# Design review: a minibinder against bacterial thioredoxin

The binder covers a largely nonpolar surface of bacterial thioredoxin, formed by the tryptophan, cysteine and proline of the redox active site and the loops beside them.

Target sequence: MEMMHIGSADAFDKLIQDAGKPVLVDFWATWCGPCRMLAPVIEDLAAEHPEVQFAKLDVDQVPDVAMRFNVSAIPTVVLFKAGKEVQRFVGVEPKSAYEQALAVL

Starting design, 79 residues: GKPRSLEELYDYLSAEEIKEIVKLVKERNGELEFEETEKGKFFFFVIEKDEEGEGVYLIYPPSKDVKKTAERLIKFLKR

Computed backbone of the complex, before any changes:
């Protein structure tokens, strides 16, 4: 129901491995204006899609995961299914783009 | 982040580097902003517009070396 906040690389790994359902991770930073613009969209999607686990990862708190996934721009949203990245969105996107991606998981 | 003037890029970058950035941003129908974090690191903020809306993002990670973040911007825009 609520957003999961990823606090470490270990927490990230456990989430992706153990969720038992698709995972959407929002890579963001507190100083990132566009990230704050996207936040309400992701919150709405989380409320509407209990079949998906939503999480946020602050790139300043967990830089090693951001580097591992080559996050070169923020916000970046990455969808995971069965422990694998299946899609990513770079920058603020309309809600419908995420809805379309979630519908085919 | 704190907005900075694009004219300040001439303090850090060559005219050729600035020309390349302008070209790449224009090819994406974009607008560019230059910003500083609270920790004194710099990044570029990009606004791209298309028929479906506005693509807004910033180049990560920021750097104290403006030339490094400019290189990241150029690399990102060329992909």
């Amino acid at each position: 129901m609520e957003m999961m906040h990823i606090g470490s690389a270990d927490a990230f790994d456990k989430l992706i491995q153990d969720a038992g359902k698709p995972v959407l991770v929002d890579f963001w930073a507190t100083w990132c204006g566009p990230c704050r613009m996207l936040a309400p969209v992701i919150e709405d999607l989380a409320a509407e899609h209990p079949e998906v686990q939503f999480a946020k990862l602050d790139v300043d708190q967990v830089p090693d995961v951001a580097m591992r996934f080559n996050v070169s721009a923020i916000p970046t949203v990455v969808l995971f299914k069965a422990g694998k990245e299946v899609q990513r969105f770079v920058g603020v996107e309309p809600k419908s783009a995420y809805e379309q991606a979630l519908a085919v998981l | 982040g704190k907005p900075r003037s694009l004219e300040e890029l001439y303090d850090y970058l060559s005219a050729e580097e600035i020309k390349e950035i302008v070209k790449l941003v224009k090819e994406r129908n974009g607008e560019l902003e230059f910003e500083e974090t609270e920790k004194g690191k710099f990044f570029f903020f990009v606004i791209e517009k298309d028929e479906e809306g506005e693509g807004v993002y910033l180049i990560y990670p920021p750097s104290k070396d403006v030339k490094k973040t400019a290189e990241r911007l150029i690399k990102f825009l060329k992909r």

All structures and changes in binding described here are predicted, not measured.

At the start, the binder's third strand and the loop after it form backbone hydrogen bonds with target V92, I74 and S72. Several binder side chains gather around target W31.

## Round 1: L58->G and R79->M

Binder L58, on the third strand, packs against target W31, C32 and I74, while the terminal R79 only grazes target V90. Relative to the start, the pair seems to leave predicted complex formation about unchanged and is not kept.

G58 retains just the backbone hydrogen bond to target I74, and M79 brushes target S72. The leucine's packing may bring little net benefit.

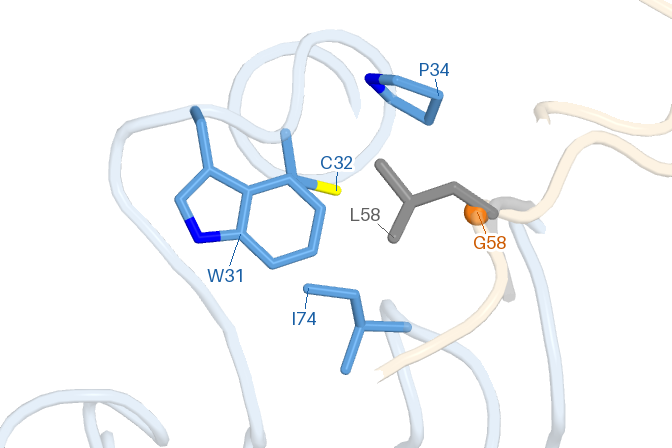
L58->G beside target W31, C32, P34 and I74, with the old side chain in gray, the new residue in orange and target residues in blue. The close-ups each come from a single predicted structure, whose polar contacts are dashed; only those that persist from model to model count as bonds in the text.

## Round 2: F76->E

Binder F76, on the third helix, rests on target A73 and V90. Glutamate seems to diminish predicted affinity greatly.

The variant has no reliable pose, but a carboxylate probably makes a poor substitute for a ring on this nonpolar patch.

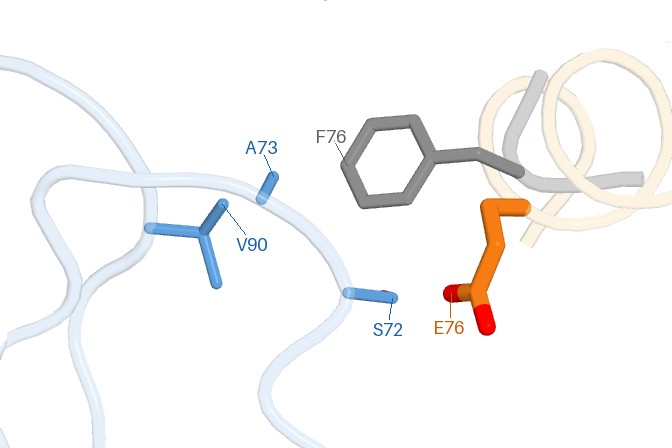
F76->E laid onto the earlier design's pose, near target S72, A73 and V90.

## Round 3: F45->L and L58->Y

Binder F45, on the second strand, contacts target P34, and L58 meets target W31, C32 and I74. Computed binding is weaker for the pair.

The new contacts are uncertain. Tyrosine may crowd the active site, though the smaller residue at 45 could also matter.

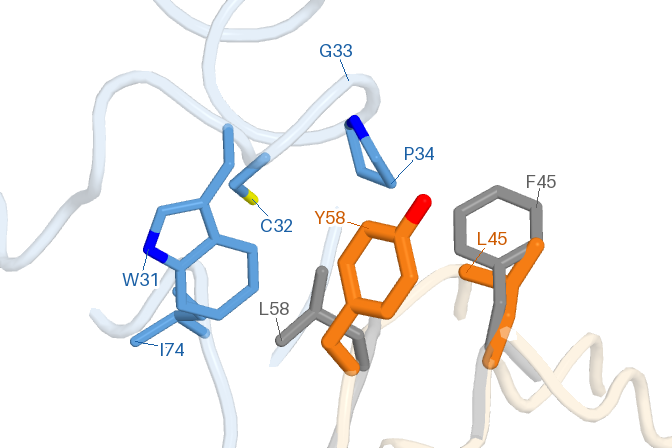
L58->Y and F45->L near target W31, C32, P34 and I74.

## Round 4: F43->W and Y57->W

Binder F43, on the second strand, leans on target W31, while Y57, on the third, covers target A73 and G91. The predicted verdict is strongly detrimental.

No dependable pose emerges. Either indole, or both, may be too large for its space.

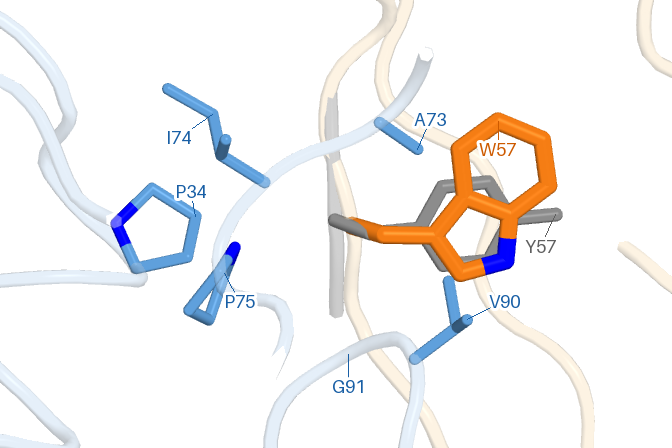
Y57->W among target A73, P75, V90 and G91.

## Round 5: L58->F and Y60->W

Binder L58 lies against target W31, C32 and I74. Y60, in the following loop, packs with target W31, V59, A73 and I74 and hydrogen-bonds to the backbones of target V59 and S72. Against the target, this form is predicted to perform far worse than the start.

Its placement is unresolved. Both side chains grow beside target W31, so crowding is plausible.

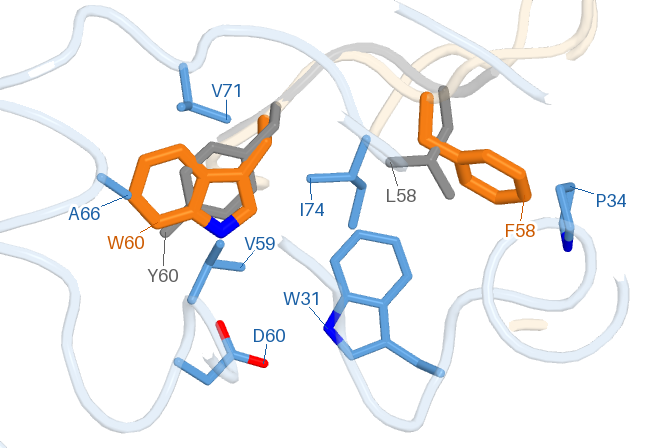
Y60->W and L58->F near target W31, P34, V59 and I74.

## Round 6: P62->V

Binder P62 touches target W31 from the loop after the third strand. Benchmarked against the start, the variant ranks far lower for predicted binding.

With no trustworthy pose, contacts cannot explain this. Proline's rigid ring may hold the loop in shape around the tryptophan.

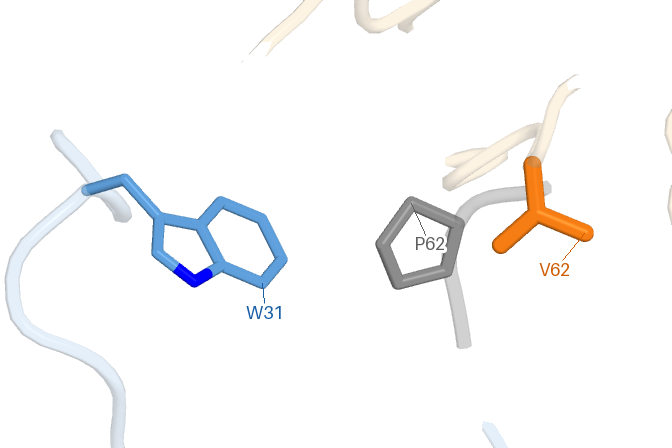
P62->V laid onto the earlier design's pose, beside target W31.

## Round 7: V56->L and Y60->F

Binder V56, on the third strand, contacts target P34, and Y60 sits among target W31, V59, A73 and I74. Relative to the start, the pair is predicted to disfavor complex formation.

The geometry is uncertain. Phenylalanine lacks the hydroxyl that likely bonds to the backbone of target V59, but the longer leucine may share the cost.

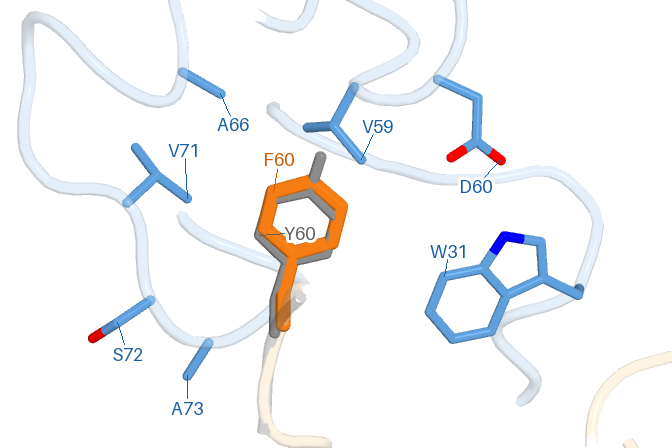
Y60->F among target W31, V59, A66, V71 and S72.

## Round 8: L58->Q

This mutation changes binder L58 alone, where it meets target W31, C32 and I74. Glutamine seems to diminish predicted affinity.

The complex cannot be placed confidently. A long polar side chain may be costly to bury here.

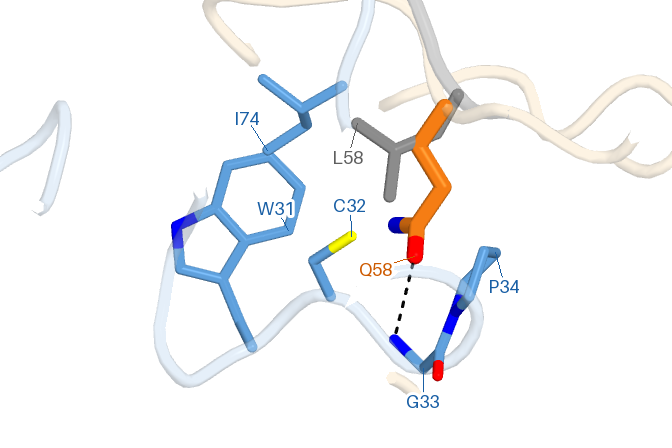
L58->Q near target W31, C32, P34 and I74.

## Round 9: F43->M and Y60->M

Binder F43 and Y60 both touch target W31, and Y60 also reaches target V59, A73 and I74. Computed binding is far weaker, so the start remains the best design so far.

No pose is convincing. Flexible methionines may fail to replace the flat rings, though the two effects cannot be separated.

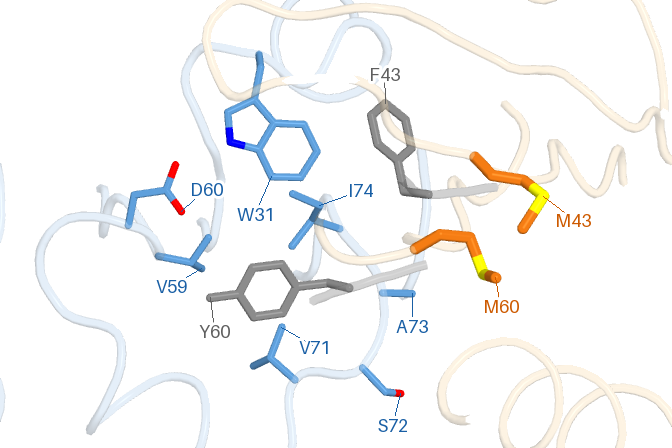
Y60->M and F43->M laid onto the earlier design's pose, near target W31, V59 and I74.

## Round 10: L58->S

Serine replaces binder L58 against target W31, C32 and I74. The predicted verdict is strongly beneficial, and this becomes the best design so far.

S58 keeps only the backbone hydrogen bond to target I74. Elsewhere, binder Y60 gains packing with target A66 and V71, and binder G1 forms a backbone hydrogen bond with target W31. A small residue probably lets its neighbors settle closer. Glycine gives no such gain in round 1, perhaps because it loosens the strand or because R79 changes too.

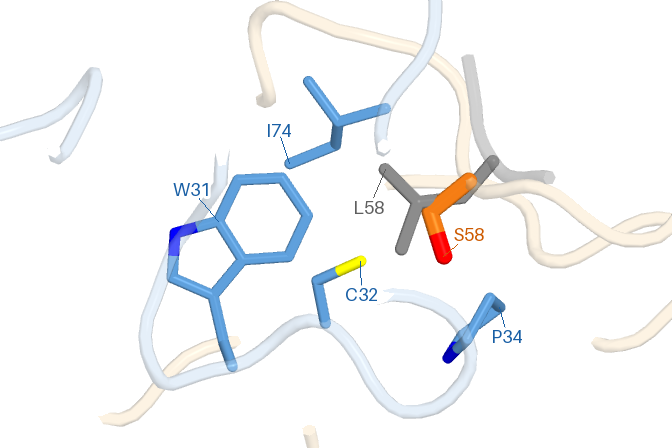
L58->S beside target W31, C32, P34 and I74.

## Round 11: F45->I and Y57->R

In the S58 design, binder F45 contacts target P34 and Y57 contacts target A73. This form is predicted to perform worse than the best design so far.

I45 still meets target P34, and binder S58 gains contact with target I74. R57 lies along target V90 and G91, hydrogen-bonds to the V90 backbone and forms a salt bridge with target E93. These added contacts do not explain the decline.

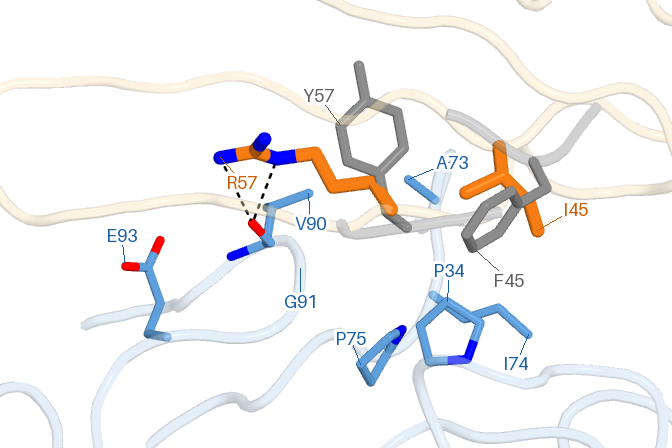
Y57->R and F45->I near target P34, V90, G91 and E93.

## Round 12: V56->S and I59->Q

Binder V56 now packs against target P34 and V92, while I59, on the same strand, skims target W31, S72 and A73. Benchmarked against the best design so far, the variant ranks about equally for predicted binding and is not kept.

S56 retains the contact with target P34 and the backbone bond to V92, and Q59 stays peripheral. Binder Y60 loses its bond to target V59, with little apparent net cost.

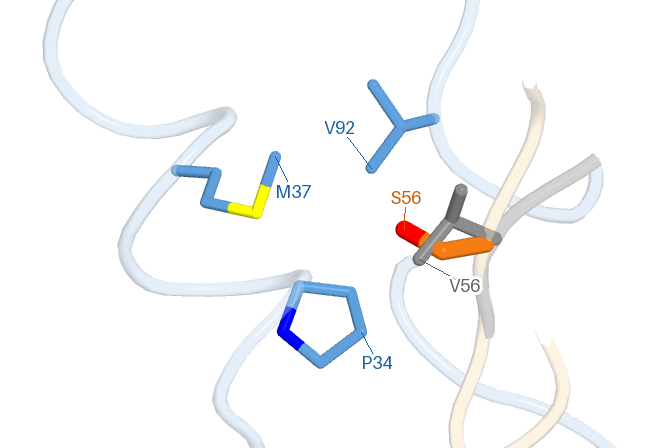
V56->S beside target P34, M37 and V92.

## Round 13: T37->M and Y60->I

Binder T37, on the first strand, touches target W31, and Y60 nestles among target W31, V59, A66, V71, A73 and I74. Relative to the best design so far, the pair is predicted to disfavor complex formation strongly.

There is no reliable pose. Isoleucine may underfill the tyrosine's pocket, and the methionine could also interfere.

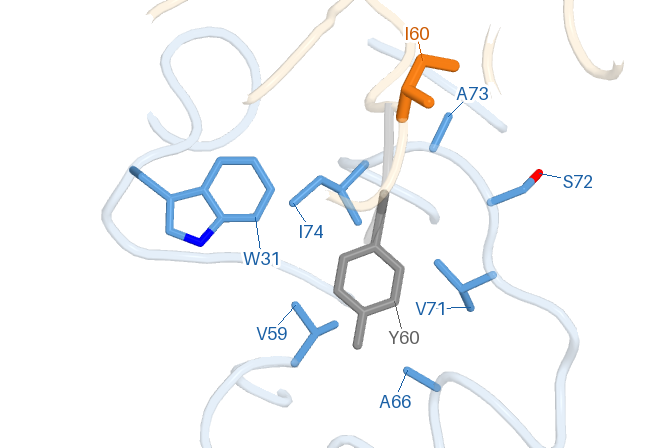
Y60->I laid onto the earlier design's pose, among target W31, V59, A66 and V71.

## Round 14: G55->V and V56->P

On the third strand, binder G55 has no lasting target contact, while V56 meets target P34 and V92. The pair seems to enhance predicted affinity greatly, and both mutations are carried forward.

V55 packs against target G91, as binder Y57 does once more. P56 keeps the valine's contacts, including the backbone bond to target V92, and adds target M37. Broader nonpolar coverage and a stiffer backbone may both help, but neither mutation is tested alone.

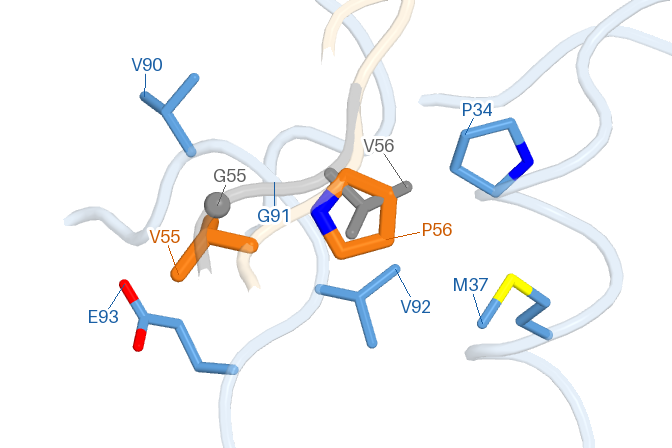
V56->P and G55->V near target P34, M37, G91 and V92.

## Round 15: S58->Y and Y60->I

Binder S58 makes only its backbone bond to target I74, and Y60 contacts target W31, V59, A66, V71, A73 and I74. Computed binding is far weaker than for the best design so far.

Y58 presses on target W31, C32 and P34, while I60 falls short of target A66. Binder G1 and T37 lose target W31, and P56 loses target M37. Bulk at 58 may pry the binder away, although Y60->I also features in the large decline of round 13.

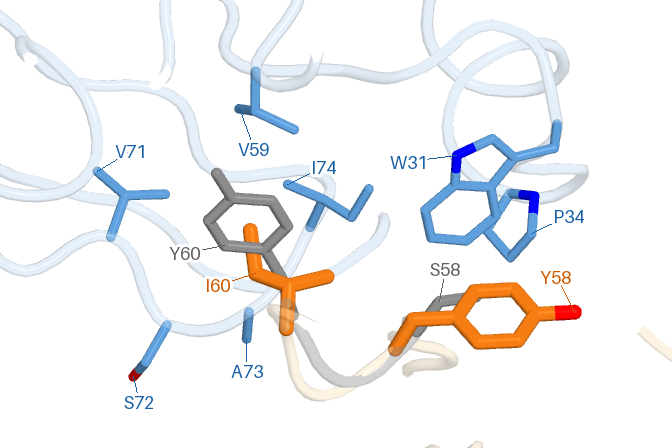
Y60->I and S58->Y near target W31, P34, V59, V71 and I74.

## Round 16: F45->T and D50->R

Binder F45 rests on target P34, and D50, in a loop, has no persistent target contact. The predicted verdict is beneficial, and both mutations are kept.

T45 still touches target P34, and R50 forms a salt bridge with target E93, while binder Y60 loses contact with target A73. Reversing the charge near E93 is a plausible cause, but the threonine may contribute.

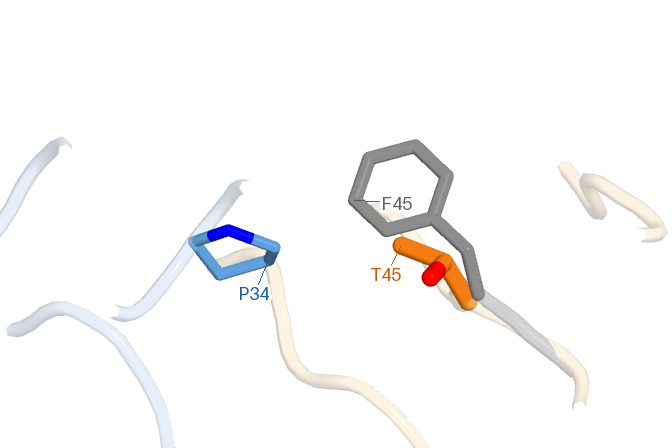
F45->T beside target P34.

## Round 17: S58->V and R79->L

Binder S58 bonds to the backbone of target I74, and R79 now hydrogen-bonds to target S72. This form is predicted to perform on a par with the best design so far and is not kept.

V58 keeps the backbone bond and adds packing with target W31, C32, P34 and I74. L79 makes no stable contact, binder T45 loses target P34, and Y57 loses target A73. The gains and losses may cancel.

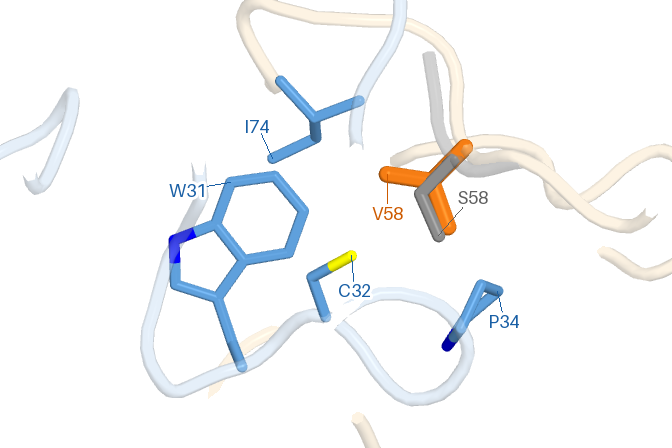
S58->V beside target W31, C32, P34 and I74.

## The final design

The best design overall comes from round 16 and carries F45->T, D50->R, G55->V, V56->P and L58->S. Its predicted binding is far better than that of the start, and its interface is modelled with confidence.

Final sequence: GKPRSLEELYDYLSAEEIKEIVKLVKERNGELEFEETEKGKFFFTVIEKREEGEVPYSIYPPSKDVKKTAERLIKFLKR

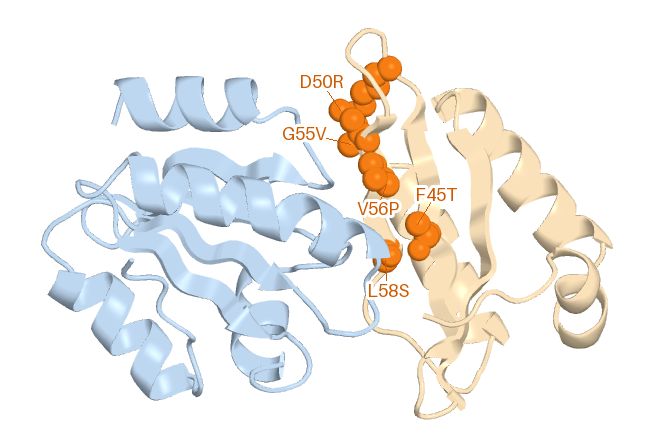
The whole final complex, with the target pale blue, the binder pale orange and side chains that differ from the start as orange spheres.

## What this target wants from a binder

The predictions favor a strand and loop whose positions 56, 58 and 60 form backbone hydrogen bonds with target V92, I74 and S72. Binder position 58 suits a small side chain: serine gives a large gain alone, and valine appears tolerated. Tyrosine is favored at 60, although every replacement there comes with a second mutation.

Around target W31, the favored designs retain binder T37, F43 and P62. Binder Y57 and F76 supply aromatic cover for target A73, V90 and G91. The binder pair V55 and P56 extends nonpolar contact to target G91 and M37, and the pair T45 and R50 keeps target P34 in contact while placing a positive charge by target E93.

The predictions argue against glutamine at 58, valine at 62 and glutamate at 76, each tested alone. With less certainty, they disfavor aromatic rings at 58 and replacement of F43, Y57 or Y60. Extra contacts alone do not ensure better predicted binding on this surface.